The target is a gamma-butyrobetaine hydroxylase-like N-terminal domain-containing protein from Alphaproteobacteria: MIPENVILSENKKEITLDYGASSSIMSAEFLRVNSPSAEVKGHSPEQKKLVSGKKDVTVKSIELVGNYAIRLIFSDDHSTGIYTWRYLQDLFRGKDKVWKEYLSELEKKGLSR

The starting design is a 66-residue minibinder: QEADAEEIYIQMAGLSRRRVRRVERRARRVARRLGVRVEIEVIPGPFEDEDEAIRSFERALRRLLQ

The two are predicted to dock like this:
């Protein structure tokens, strides 16, 4: 589902996807550590990287990729993630679970946000 | 402390330079009328009807004011 508006917050730490009757809000940190780029996602689930230390990251800008996705450019210069509308919707739908699992993985490896 | 400018991306189908300029002008008038400072960019999306896109944008601005 394609949002009606994409809103980057004033402090650039939150993106809202406005679908009209509903909306989703995801933090820059959440989007950054779940970037679909090959550098984070890898080529298979076993290659997925645990990205840490992004608590203060912001989204510098948003670029459209055709009519099917956005590319997020982050304050740490990560810009290779192409977020399809479907990926954004799925990511938000599972946000709580994804976030809890991320925090658990950080703890297991002695890493911090 | 939400008084500073935010970026809102208006989603329109079939972008031409003329259409982009017109939607941007209309959106700025809405923002000025509501007293909201915002940066506006028109990007590819599902709206075929400019009036619907502007109404959606106004609704989004009104939520920011809450």
């Amino acid at each position: 589902m394609i949002p009606e508006n994409v809103i980057l917050s004033e402090n650039k730490k939150e993106i809202t996807l406005d679908y009209g009757a509903s909306s989703s809000i995801m933090s820059a940190e959440f989007l950054r550590v779940n970037s679909p780029s090959a550098e984070v996602k890898g080529h298979s689930p076993e290659q997925k990287k645990l990205v840490s230390g992004k608590k203060d990251v912001t989204v510098k800008s948003i670029e459209l990729v055709g009519n099917y996705a956005i590319r997020l450019i982050f304050s740490d210069d990560h810009s290779t993630g192409i977020y399809t509308w479907r990926y954004l919707q799925d990511l938000f739908r599972g946000k709580d679970k994804v976030w809890k699992e991320y925090l658990s993985e950080l703890e297991k490896k002695g890493l911090s946000r | 402390q939400e008084a500073d400018a935010e970026e809102i991306y208006i989603q329109m189908a079939g972008l031409s330079r003329r259409r982009v300029r017109r939607v941007e002008r209309r959106a700025r008038r809405v923002a000025r009328r509501l007293g909201v400072r915002v940066e506006i960019e028109v990007i590819p999306g599902p709206f075929e009807d400019e009036d619907e896109a502007i109404r959606s944008f106004e609704r989004a601005l009104r939520r920011l004011l809450q």

The site centres on a strand near the target's N-terminus. The binder's first strand runs alongside it, with Glu7 and Tyr9 making backbone hydrogen bonds to target Leu8 and Val6. On one side, binder Tyr9 and Ile43 meet a hydrophobic patch of target Val6, Ile62 and Leu64. On the other, the binder's second helix presents Ser56, Arg59 and Arg63 to target Glu4, Asn5 and Asp18. All structures and binding effects here are computed and would need confirming by experiment.

For the A5N variant, binding probably stays about the same. The binder's loop alanine only grazes target Glu10, while the asparagine makes a backbone hydrogen bond to target Lys12. Binder Pro44 also loses touch with target Asn67. With no net gain, the starting design remains the parent sequence.

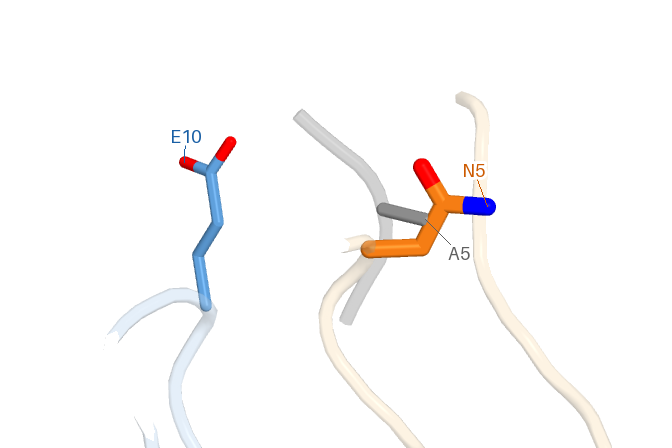
A5N near target Glu10, with the old side chain in gray, the new one in orange and the target's residues in blue. Here and below, any dashes link polar atoms that lie close in one sampled model; a bond that most other predictions lack is treated as absent in the text.

When D4H is applied, binding should be essentially unchanged. Binder Asp4 lies against target Glu10, acid beside acid. Histidine removes the like charge but also most of the contact, so the effects may cancel. The swap is not kept.

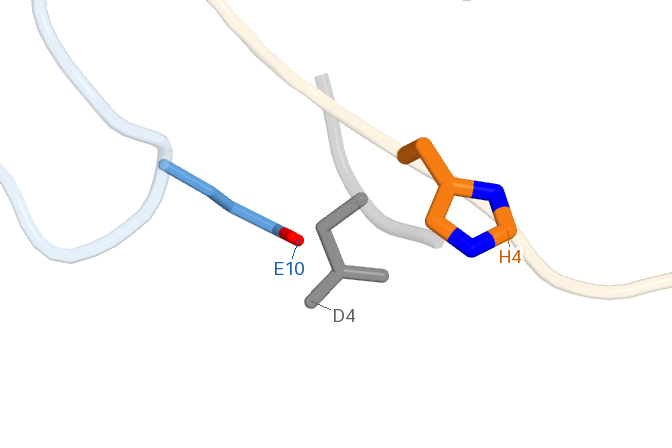
D4H beside target Glu10.

The A3Q+S56L+A60F variant's predicted grip is looser than before, and it cannot be placed reliably on the target. Leucine cannot reproduce binder Ser56's hydrogen bonds to target Glu4 and Asn5, and phenylalanine may crowd the spot where Ala60 skims target Asn5, Ile7 and Asp18. Neither explanation is tested separately.

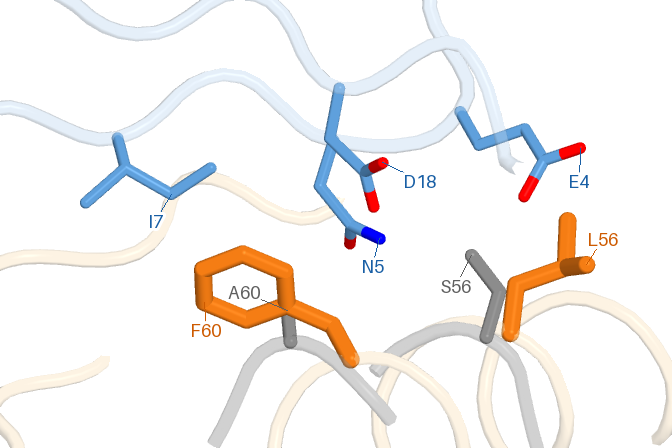
S56L and A60F with target Glu4, Asn5, Ile7 and Asp18.

Together, A5K+Y9W+R63D are predicted to hurt binding, and no dependable complex emerges. Aspartate would turn binder Arg63's salt bridge with target Asp18 into a repulsion, and tryptophan may be too bulky where Tyr9 meets target Val6 and Ile62.

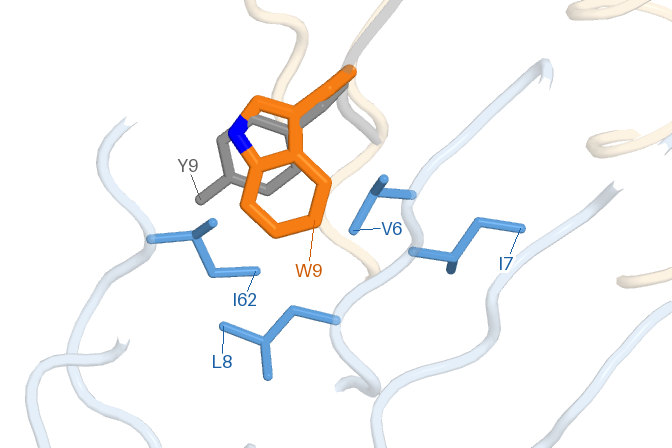
Y9W laid onto the parent's pose, among target Val6, Ile7, Leu8 and Ile62.

Judged against the parent sequence, the E6N+Q11Y+S56H variant's computed hold is looser, and its position is uncertain. In the parent, binder Gln11 hydrogen-bonds to the backbone of target Pro3, and Ser56 to target Glu4 and Asn5. Two rings may fit this stretch poorly, though the swap at position 6 could contribute too.

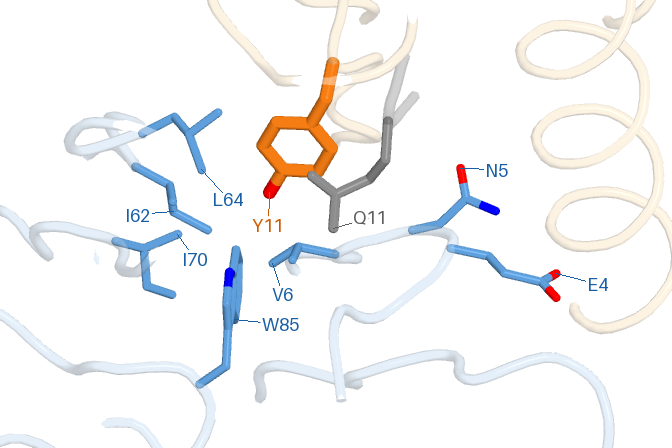
Q11Y with target residues including Glu4, Val6, Ile70 and Trp85.

For the I43W variant, binding probably improves by a large margin. Isoleucine, on the binder's second strand, reaches only target Leu64, whereas tryptophan covers target Val6, Ile62, Leu64 and Ile70. The broad indole presumably buries hydrophobic surface that the smaller side chain leaves open. Binder Gln11 also trades its bond to target Pro3 for a backbone pairing with target Glu4. This becomes the parent sequence.

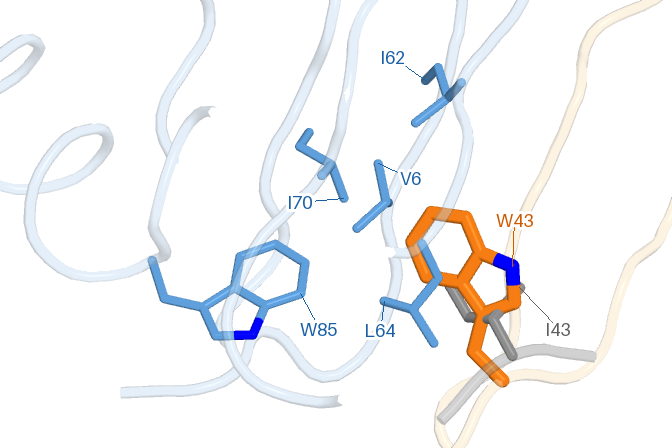
I43W with target Val6, Ile62, Leu64, Ile70 and Trp85.

When A3L+E6Q+E7P is applied, binding should weaken. In the current parent, binder Glu7 pairs with the backbone of target Leu8 and forms a salt bridge with target Lys12. Proline, having neither an amide hydrogen nor a charge, keeps neither. Binder position 6 also gives up most of its contact with target Ser9 and Glu10, so a frayed strand is a plausible cause.

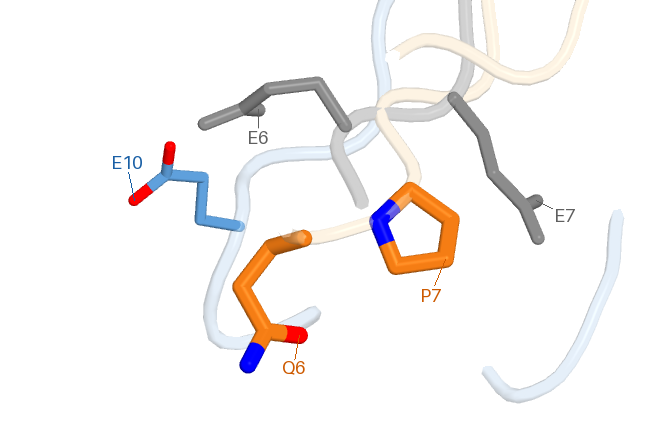
E7P and E6Q near target Glu10, with the old binder laid onto the new pose.

The Q1G variant's modelled grip is looser than before. Neither glutamine nor glycine at the binder's N-terminus touches the target consistently, so the contacts do not explain this result.

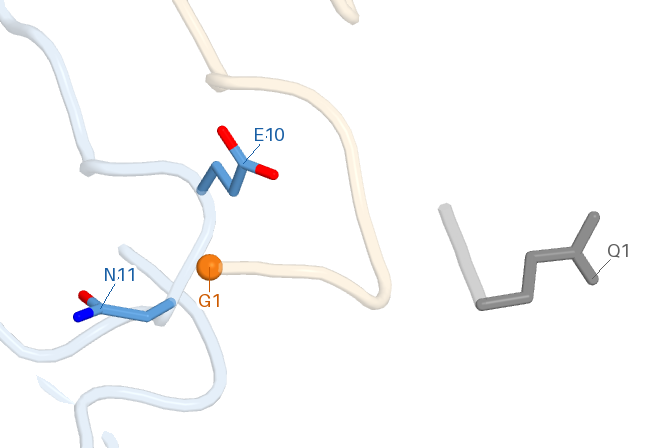
Q1G with target Glu10 and Asn11, the old binder laid onto the new pose.

The combination D4T+Y9V+F47H is expected to hurt binding. Binder Val9 keeps the backbone bond to target Val6 but loses tyrosine's packing against target Val6 and Ile62, and binder Trp43 comes off Val6 too. The other swapped positions keep similar contacts, which points to thinner hydrophobic cover without proving it.

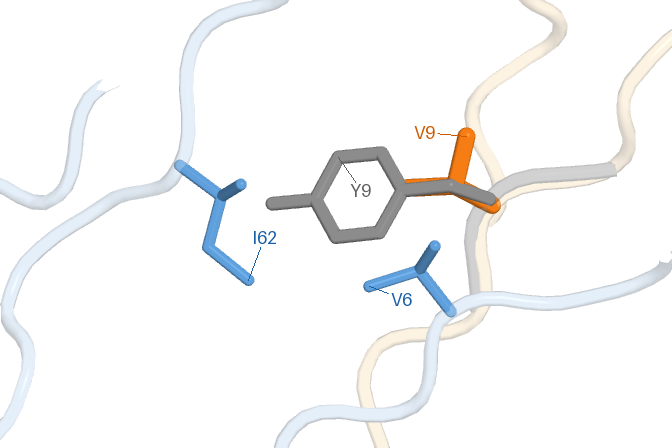
Y9V beside target Val6 and Ile62.

Against the parent sequence, the E7F+P46L+F47N variant's predicted hold is far looser. Binder Phe7 still pairs with target Leu8 but cannot form the salt bridge to target Lys12. In the binder's loop, Leu46 settles against target Ile2, while Asn47 gives up phenylalanine's contact with target Glu4. Either loss could matter, as could removing a proline that may stiffen the loop.

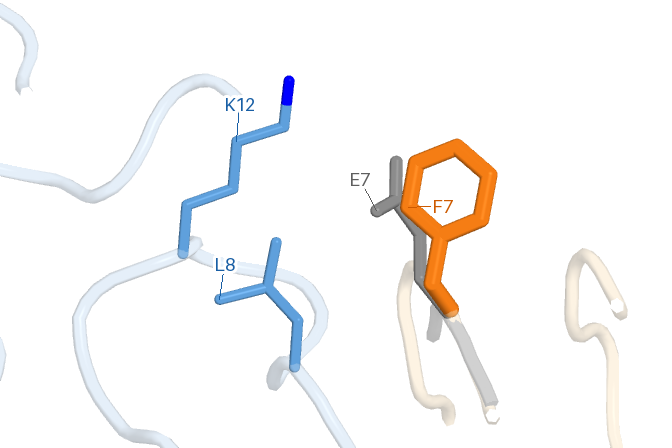
E7F with target Leu8 and Lys12.

For the Q1G+A3G+F47L variant, binding probably improves. Neither glycine holds the target, and binder Leu47 rests on target Glu4 as phenylalanine did. Elsewhere, binder Ala5 and Gln11 gain hydrogen bonds to target Lys12 and Pro3, and Trp43 exchanges contact with target Val6 for Glu63. Q1G alone is unfavorable, so the benefit presumably comes from the other swaps or the combination. All three enter the parent sequence.

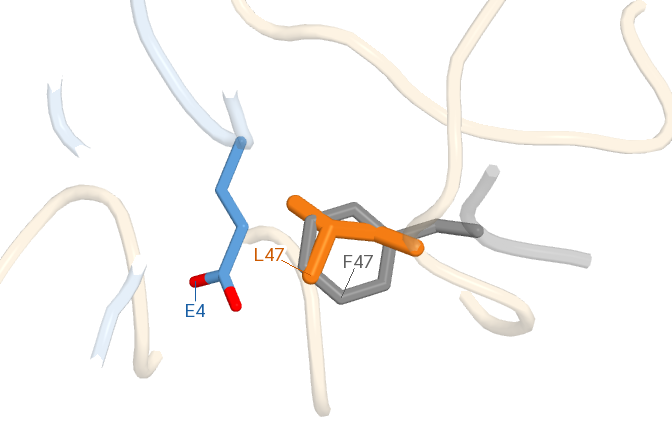
F47L beside target Glu4.

When L47V is applied, binding should weaken. Valine still touches target Glu4, but that glutamate loses both its packing with binder Pro46 and its salt bridge with binder Arg59. The shorter, beta-branched side chain may shift how the loop and helix gather around it.

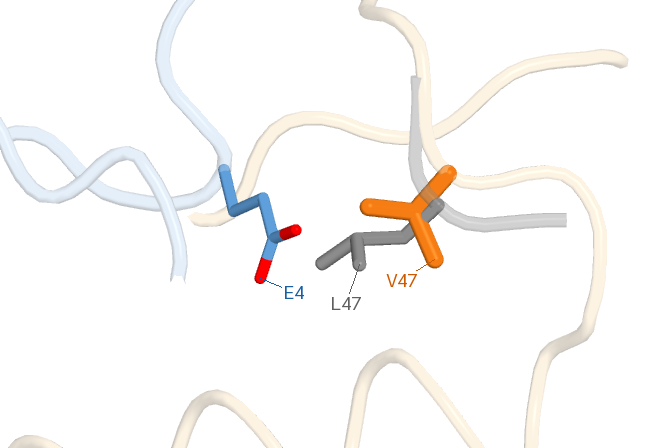
L47V beside target Glu4.

The Y9E+W43F+P46K variant's computed grip is far looser, with no trustworthy placement on the target. It puts a charge against target Val6 and Ile62, shrinks the ring covering target Leu64 and Ile70, and removes the proline lying on target Ile2, Pro3 and Glu4. Any of these could be costly.

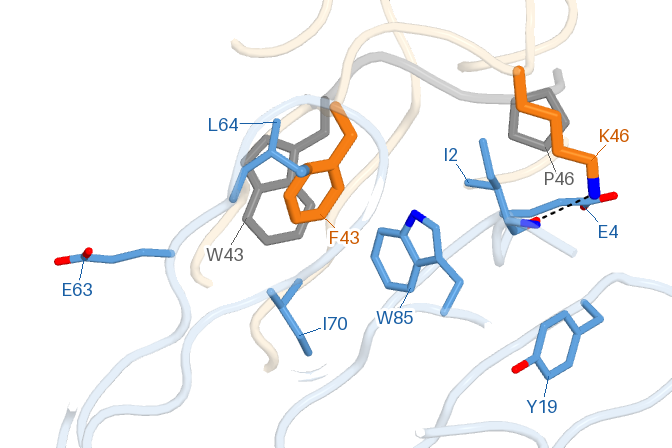
W43F and P46K with target residues including Ile2, Glu4, Leu64 and Ile70.

On its own, E7F is predicted to neither help nor hurt binding. The salt bridge to target Lys12 goes, but the backbone bond to target Leu8 stays, and binder Glu6 picks up its own pairing with Leu8. The bridge therefore looks replaceable, which casts suspicion on the loop swaps in E7F+P46L+F47N, although the parent differs. Glu7 is retained.

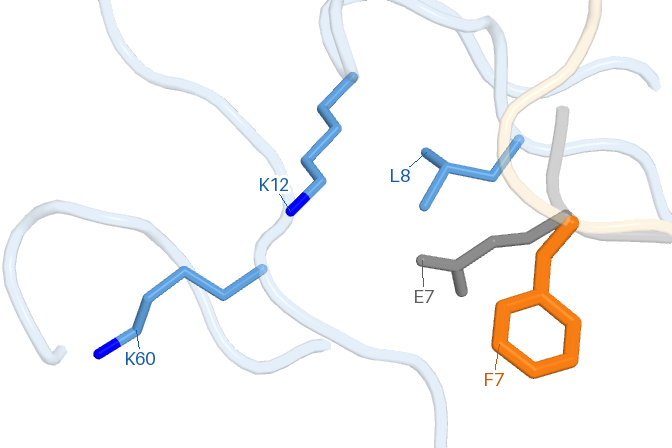
E7F with target Leu8, Lys12 and Lys60.

Compared with the parent sequence, the E7M+R59T+R63Y variant's modelled hold is far looser. Binder Met7 keeps the strand pairing, but Thr59 and Tyr63 make no lasting contact, and the salt bridges to target Lys12, Glu4 and Asp18 all disappear. Since E7F tolerates losing the first, the missing arginines are the likelier cause.

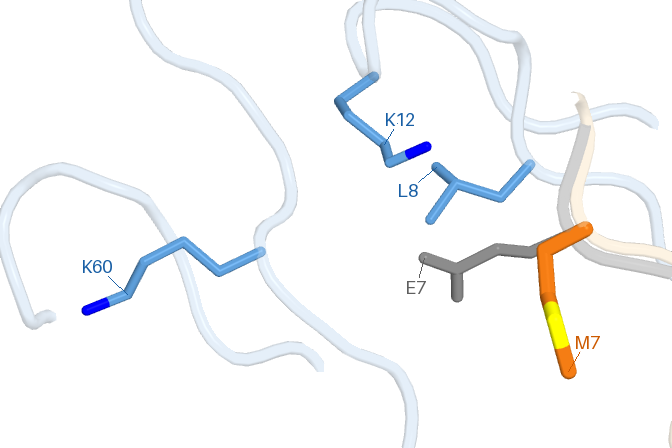
E7M with target Leu8, Lys12 and Lys60.

For the I10K variant, binding probably deteriorates sharply, and the complex is no longer well defined. Binder Ile10 only brushes target Glu4 and Asn5, so direct contacts explain little. It may support the binder's own fold, where a charged lysine would be hard to accommodate.

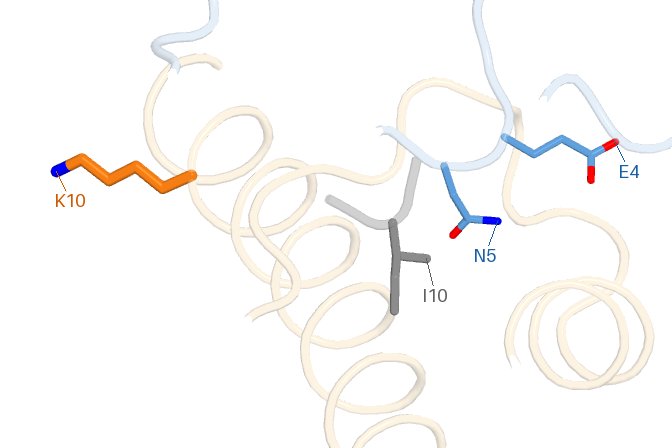
I10K laid onto the parent's pose, near target Glu4 and Asn5.

The D4E+Y9F+Q11I variant's predicted grip is about as tight as before. Binder Phe9 lies against target Asn5 and Ile7 instead of Val6 and Ile62, and positions 9 and 11 lose their backbone pairing. Binder Glu6 and Glu7 find new contacts with target Lys12, Ser9 and Glu10, suggesting that the strand settles into a different, comparable arrangement. The parent sequence stands.

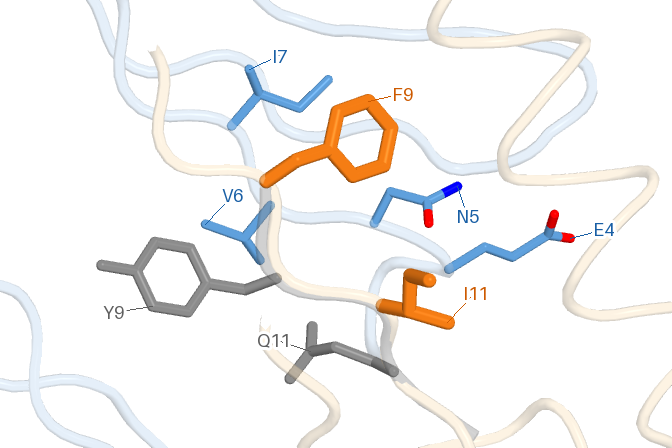
Y9F and Q11I along target Glu4 to Ile7, with the old binder laid onto the new pose.

When A5P+E6I+Q11M is applied, binding should strengthen. Binder Met11 keeps the backbone pairing with target Glu4 and the contact with target Trp85, and replaces the hydrogen bond to target Pro3 with packing. Binder Ile6 rests on target Glu10 without glutamate's like charge, while Pro5 gives up a backbone bond to target Lys12. Less repulsion and a better nonpolar fit are plausible reasons, though no swap is isolated. All three are carried forward.

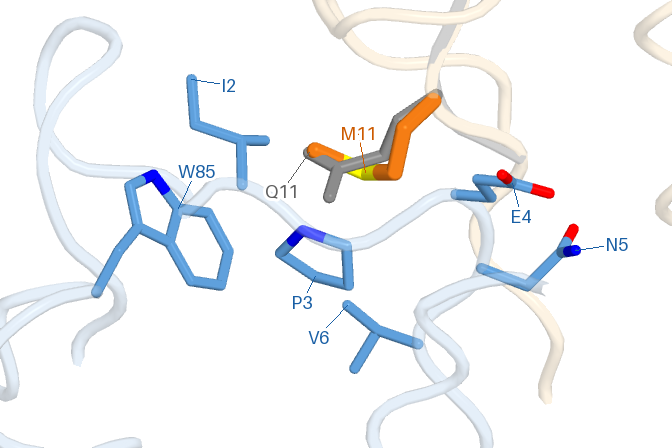
Q11M with target Ile2 to Val6 and Trp85.

The best design overall carries Q1G+A3G+A5P+E6I+Q11M+I43W+F47L, has a confidently modelled interface, and is predicted to bind far better than the start: GEGDPIEIYIMMAGLSRRRVRRVERRARRVARRLGVRVEIEVWPGPLEDEDEAIRSFERALRRLLQ

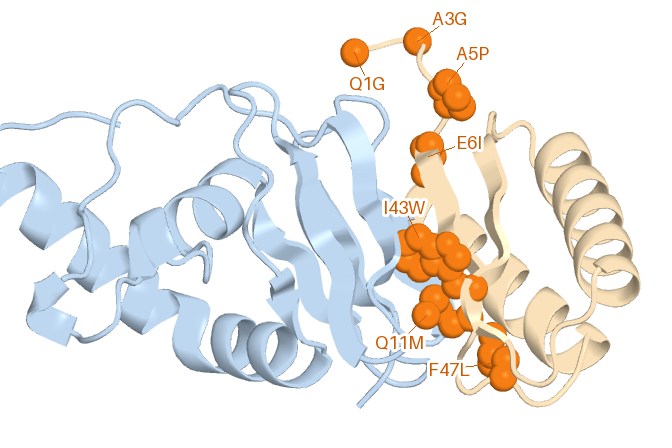
The final complex, with the target in pale blue, the binder in pale orange and side chains that differ from the start as orange spheres.

The predictions favor a binder that pairs its backbone at positions 7, 9 and 11 with target Leu8, Val6 and Glu4, then covers the neighboring hydrophobic patch. The clearest single gain is tryptophan at binder position 43, over target Ile62, Leu64 and Ile70. Beside it, the favored design has an aromatic ring at 9 and a flexible nonpolar methionine at 11, with an uncharged side chain at 6 facing target Glu10. Binder position 7 accepts glutamate or phenylalanine, both of which preserve the pairing.

Around target Glu4, Asn5 and Asp18, the predictions favor keeping binder Pro46, a leucine at 47, a small hydrogen-bonding serine at 56 and arginines at 59 and 63. Single swaps argue against valine at 47 and against replacing the hydrophobic Ile10 with lysine. Combined swaps argue, less directly, against proline at 7, a small or charged residue at 9, bulky side chains at 56 and 60, and removing the positive charges that face the target's acids.